Side-chain replacements in a minibinder against a response regulator receiver domain

The site posed a mixed chemical problem: a helix bearing exposed methionines and a leucine lay among acidic side chains and loops, so a binder had to meet oily and charged surfaces side by side. The target was a response regulator receiver domain-containing protein from Rhodobacterales, and the binder was 66 residues long. All structures and binding effects described here were computed, and none was measured.

Target sequence: MTDKATDLSALSGRRILVVEDEMLLAMELQMILEDEGCVVLGPVPDIPRALALVEGEALDAATLDMNLNGESSLRIAAALQERGIPFLVISGYSNRAATEPPLRDAPHLAKPVVSQTLLRRLAELF

Starting binder sequence: LEELFREAIRVIESESGRKVRRAAHVFRKFLEMMSMKPKGPGAEEEFERNMRQFIALMQRYLAQPQ

Here is the predicted structure of the unmutated complex.
């Protein structure tokens, strides 16, 4: 299957939650997604704020860093799964596989994030 | 710290036209997220580092052709 004709139009207008504690990456994700026509919720750097947005906002998808300030993002992944919201996990250098189902079973994207790869993987969620 | 805040505003205001609104929006989101970060030892140094990185990011973004 060829990726050359990947249809990114599926992303336009989509409401995407960004959960990321690294400031530079969070701002880059925001800019990449907004340039593609997404509506970005957040970015937020921690579990309590992410859960508030998952519970309080209409979301089409999320990008979810695997680790937030040393804590697993599993609770956020579980909340997204419970609401049927697809998400893409962004993983760090270690690439340790998550062992619990919502986080383990979601698509993963390793850092460093390349914008075209990010957008393609997100569009595939739809 | 005040000087870095003013520099971020100057970088954003140095542009006119279609990118200024986006840059101002991103700066507001940056400030919102900074307000969410922990306030422990080293927080001031971390804030200054993040602000310098943000300014550099905005300069690169605003220099790009459309």
């Amino acid at each position: 299957m060829t990726d050359k004709a990947t249809d990114l139009s599926a992303l336009s207008g989509r409401r995407i939650l960004v959960v990321e504690d690294e400031m530079l990456l969070a701002m880059e994700l925001q800019m990449i997604l907004e340039d593609e026509g997404c509506v970005v919720l957040g970015p937020v750097p921690d579990i309590p704020r992410a859960l508030a947005l998952v519970e309080g906002e209409a979301l089409d998808a999320a990008t979810l860093d695997m680790n937030l300030n040393g804590e697993s993002s599993l609770r956020i992944a579980a909340a997204l799964q419970e609401r049927g919201i697809p998400f893409l996990v962004i993983s760090g250098y270690s690439n340790r596989a998550a062992t619990e189902p919502p986080l383990r079973d979601a698509p993963h994207l390793a850092k460093p994030v390349v914008s075209q790869t990010l957008l393609r993987r997100l569009a595939e969620l739809f | 710290l005040e000087e870095l805040f003013r520099e971020a505003i100057r970088v954003i205001e140095s542009e006119s036209g279609r990118k200024v609104r986006r840059a101002a929006h991103v700066f507001r989101k940056f400030l919102e997220m900074m307000s969410m970060k922990p306030k422990g030892p080293g927080a001031e140094e971390e804030f200054e580092r993040n602000m310098r990185q943000f300014i550099a990011l905005m300069q690169r973004y605003l220099a790009q052709p459309q």

The binder faced the target with its second and third helices. Each variant was made from, and compared with, the parent sequence, meaning the best design up to that point.

The first variant combined M to W at position 34 with L to Y at position 57, and per the model it probably left recognition of the target intact. On the second helix, W34 lay against target M23 as methionine had. On the third, Y57 kept leucine's contacts with target L24, E28 and M31 but lost M27, and the salt bridge from binder R60 to target E28 disappeared. The larger rings reached no new partners, and neither was kept.

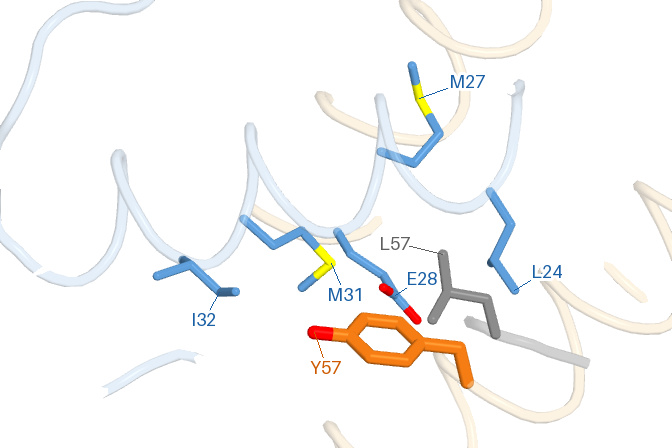
L to Y at position 57 beside target L24, M27, E28 and M31, with the old side chain gray, the new one orange and target residues blue. Only one of the repeated predictions is pictured each time, with dashes for its possible hydrogen bonds; the text follows the consensus of the predictions, so the two can differ.

With K to L at position 29 and K to T at position 37, predicted binding was severely impaired. Binder K29, on the second helix, had rested on target Q30 and hydrogen-bonded to the G42 backbone, while binder K37, in the following loop, had bonded to the backbone of target D21. The variant could not be placed reliably. Losing those bonds may have mattered, but the two replacements could not be judged separately.

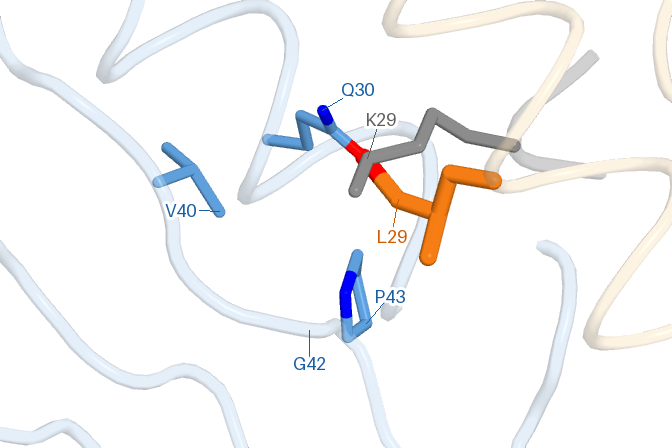
K to L at position 29 near target Q30, G42 and P43.

After K to R at position 29 and M to L at position 36, computed binding was worse than that of the parent sequence. Binder M36, late in the second helix, had touched target V44, P45 and R49. Both replacements preserved chemical class while altering shape, yet no dependable complex emerged to show which was responsible.

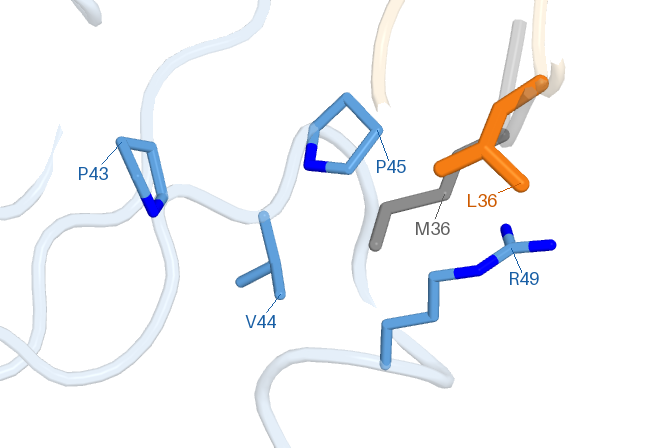
M to L at position 36 near target V44, P45 and R49.

M to Y at position 36 was predicted to make the binder stick about as tightly as before. The ring retained target P45 and R49 but gave up V44, and binder M33 lost touch with target D21. The position apparently accepted an aromatic side chain without benefit, and methionine stayed.

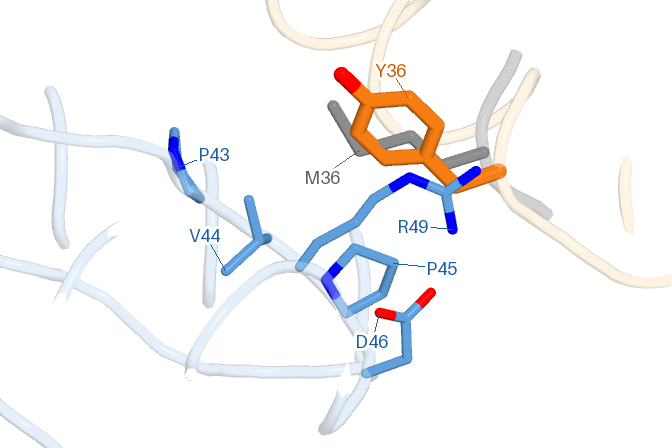
M to Y at position 36 beside target V44, P45, D46 and R49.

The variant with F to Q at position 54 was expected to associate far less readily than the parent sequence. Binder F54, on the third helix, had only grazed target M27, so direct contacts did not explain a loss this large, and the variant had no trustworthy bound arrangement. The phenylalanine may have supported the packing of the binder's own helices.

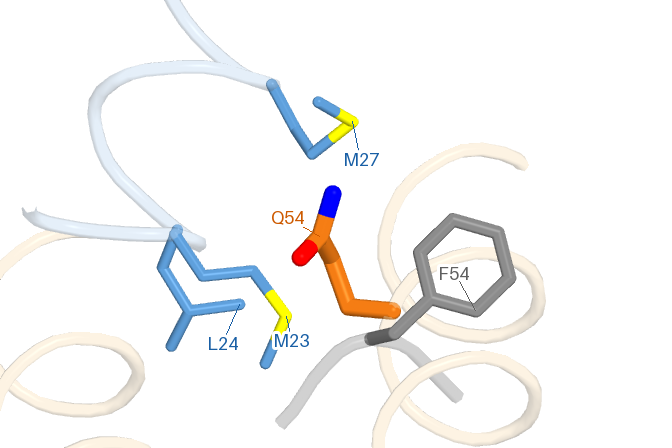
F to Q at position 54 near target M23, L24 and M27.

Per the model, K to E at position 29 probably impaired recognition greatly. The binding geometry was uncertain, but glutamate could not donate lysine's hydrogen bond to the target G42 backbone. It also brought negative charge toward an acidic surface, making repulsion a plausible cause.

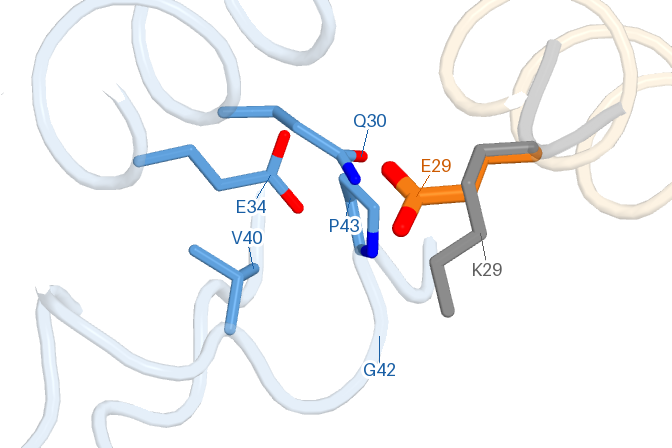
K to E at position 29, laid onto the parent's pose, near target Q30, E34 and G42.

Modelled binding under K to T at position 29 together with M to V at position 33 was impaired. Binder M33, on the second helix, had reached target D21, M23, A26 and P45. Both new side chains were shorter and beta-branched, which could have cost reach or helix stability, although there was no reliable structure to check.

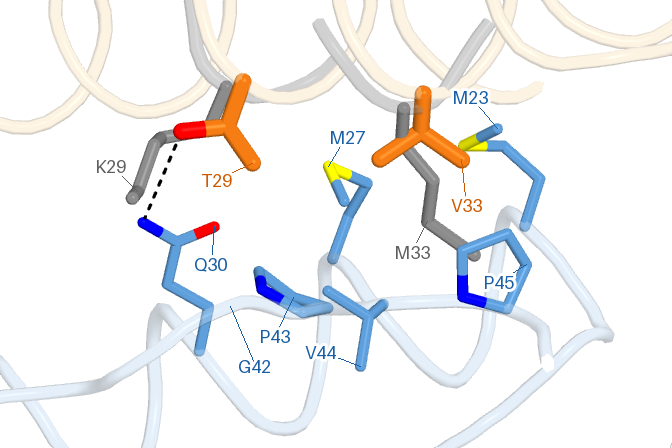
M to V at position 33 and K to T at position 29 near target M23, Q30, G42 and P45.

After N to Y at position 50 and L to P at position 57, predicted binding was far worse than that of the parent sequence. Binder N50 had touched target M23, and binder L57 had covered target L24, M27, E28 and M31. The model found no convincing placement. Proline likely disturbed the third helix, though the tyrosine may also have contributed.

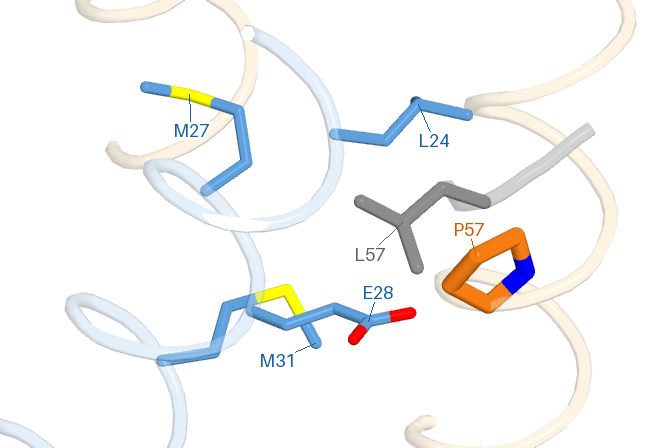
L to P at position 57 opposite target L24, M27, E28 and M31.

On its own, L to K at position 57 was predicted to make the binder stick less tightly. Lysine might in principle have paired with target E28, but its contacts could not be established. The patch that leucine had covered was mostly nonpolar and presumably suited a charged group poorly.

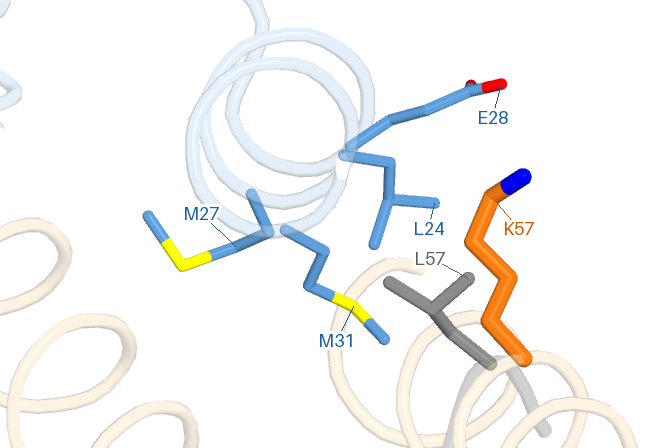
L to K at position 57 opposite target L24, M27, E28 and M31.

The variant with F to W at position 30 was expected to associate less readily than the parent sequence. Binder F30, on the second helix, had sat against target M23 and M27. The larger indole may have crowded these methionines, but the computed complex was too uncertain to tell.

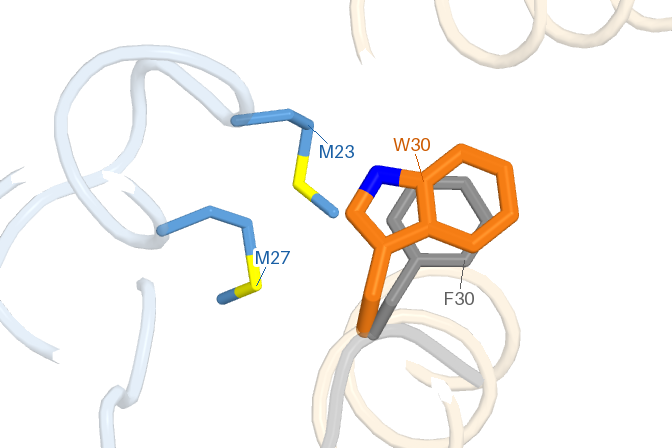
F to W at position 30 beside target M23 and M27.

According to the model, V to Y at position 26 probably enhanced recognition. From the second helix, valine had touched only target M31, whereas tyrosine lay against both Q30 and M31 and hydrogen-bonded to target E34. Binder F30 lost target M27 and binder M33 lost target P45, but a ring with a polar tip seemed to more than compensate. This variant became the parent sequence.

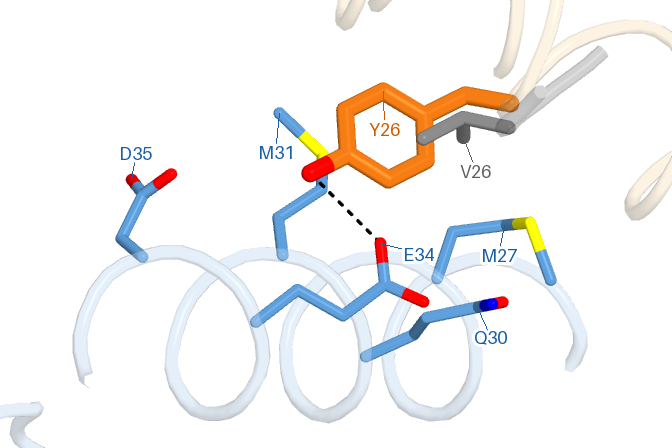
V to Y at position 26 beside target Q30, M31 and E34.

Predicted binding under N to L at position 50 was impaired. Leucine, on the third helix, kept target M23 and added L24. Elsewhere, however, binder M33 lost target D21, binder M36 lost target V44, and binder K37 lost its bond to the D21 backbone. The local gain appeared to come at the expense of the hold on the target's loops.

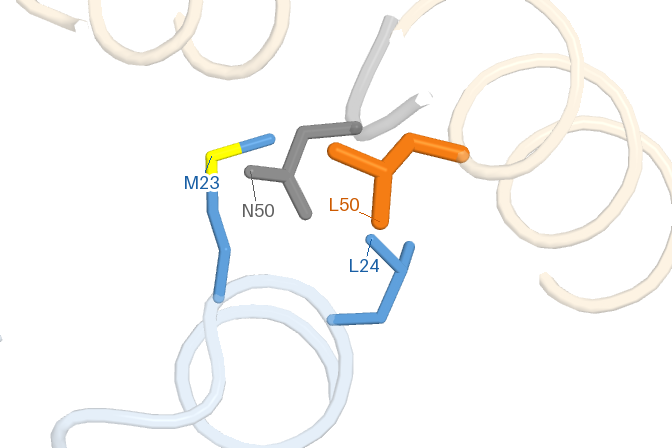
N to L at position 50 beside target M23 and L24.

After M to L at position 34, computed binding was on par with that of the parent sequence. Leucine still met target M23. Binder F30 and M33 regained target M27 and P45, respectively, and binder K37 reached target M23, but these additions brought no clear advantage. The replacement was not carried forward.

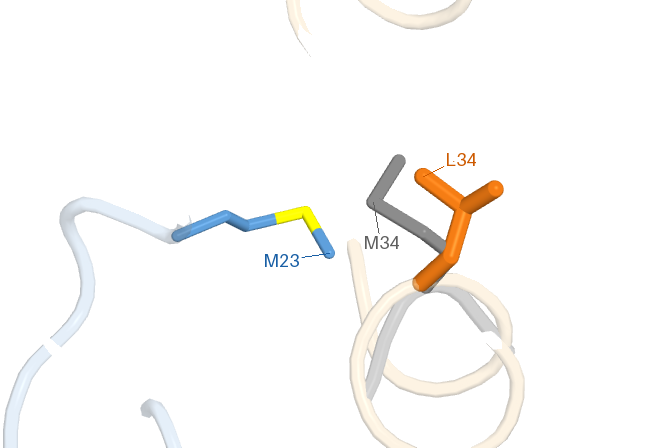
M to L at position 34 beside target M23.

L to Y at position 57, this time alone, was predicted to loosen the binder's hold. Tyrosine kept target L24 and M31 but lost E28, suggesting that the rigid ring fitted less well than leucine. The earlier neutral result had come with W34 and V26 in the binder, so the cost may have depended on context.

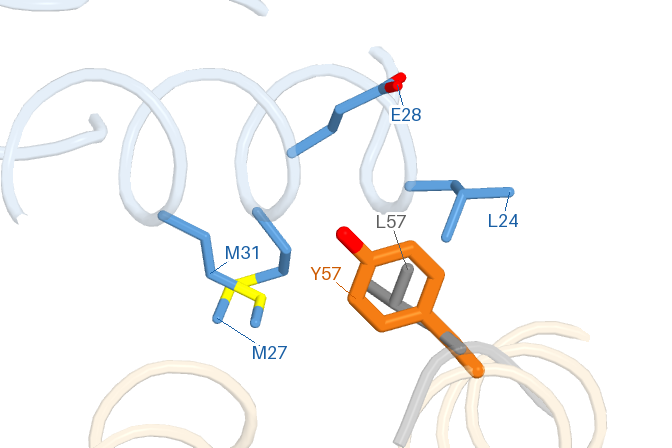
L to Y at position 57 facing target L24, M27, E28 and M31.

The variant with Y to R at position 26 was expected to associate less readily than the parent sequence. Arginine kept target M31 and formed salt bridges with target E34 and D35, and several nonpolar contacts returned elsewhere, but it no longer touched target Q30. Exposed charge pairs were perhaps worth less here than tyrosine's ring packing and hydrogen bond.

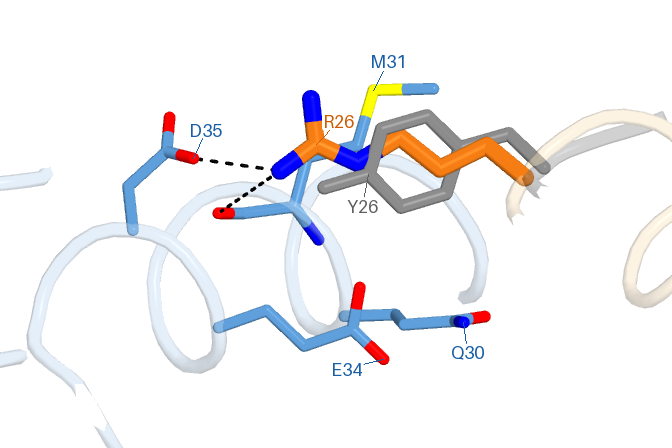
Y to R at position 26 near target Q30, M31, E34 and D35.

Per the model, M to Y at position 33 probably enhanced recognition greatly. Methionine had touched target D21, M23 and A26. Tyrosine nestled among target M23, A26, M27, P43 and P45 and hydrogen-bonded to the backbone of E20 and D21, apparently satisfying both the nonpolar and polar parts of this recess. Binder K37 gained target P45, binder F54 gained target M27, and binder Y61 bonded to target D35. The bond from binder K29 to target G42 and the contact of binder M58 with target M31 were lost. This variant became the parent sequence.

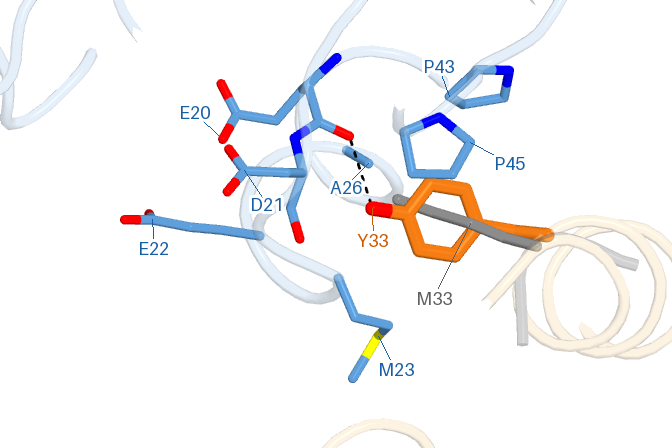
M to Y at position 33 among target E20, D21, M23, A26, P43 and P45.

Modelled binding under V to R at position 20 together with M to L at position 58 was improved. Position 20, on the second helix, made no lasting target contact with either residue, and position 58, on the third, only brushed target M31 before and after. The contacts did not explain the gain, and neither replacement could be credited alone. Both were carried forward.

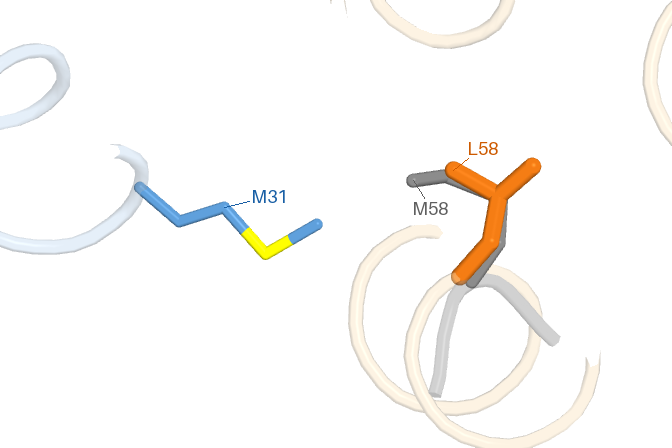
M to L at position 58 near target M31.

After K to S at position 29, predicted binding matched that of the parent sequence. In this parent, lysine lay on target Q30 and again bonded to the G42 backbone, while serine hydrogen-bonded to Q30 instead. Positive charge therefore seemed dispensable here, at least in this background. Lysine was retained.

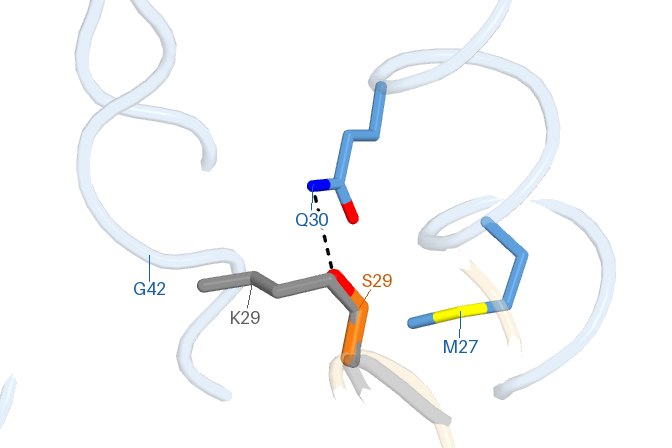
K to S at position 29 near target M27, Q30 and G42.

The best design in the series carried V to R at position 20, V to Y at position 26, M to Y at position 33 and M to L at position 58. It was predicted to bind far better than the start, with a confidently modelled interface.

Final binder sequence: LEELFREAIRVIESESGRKRRRAAHYFRKFLEYMSMKPKGPGAEEEFERNMRQFIALLQRYLAQPQ

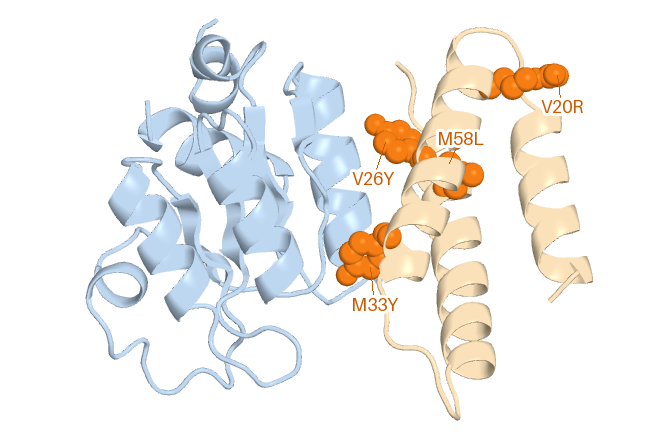
The whole final complex, with the target pale blue, the binder pale orange and side chains that differ from the start as orange spheres.

Overall, the predictions favored tyrosines where nonpolar target surface adjoined a hydrogen-bond partner: above all at binder position 33, between the target's helix and loops, and also at 26, beside target Q30, M31 and E34. They favored keeping binder F30, F54 and L57 over the strip formed by target M23, L24, M27 and M31, along with binder N50. Binder K29 and K37 bonded to the target's backbone, although serine served about as well at 29, and binder R20 and L58 were favored as a pair. Positions 34 and 36 tolerated some other hydrophobic side chains without gain. The predictions argued against an acid at 29, arginine in place of tyrosine at 26, tryptophan at 30, leucine at 50, glutamine at 54, and lysine, tyrosine or probably proline at 57.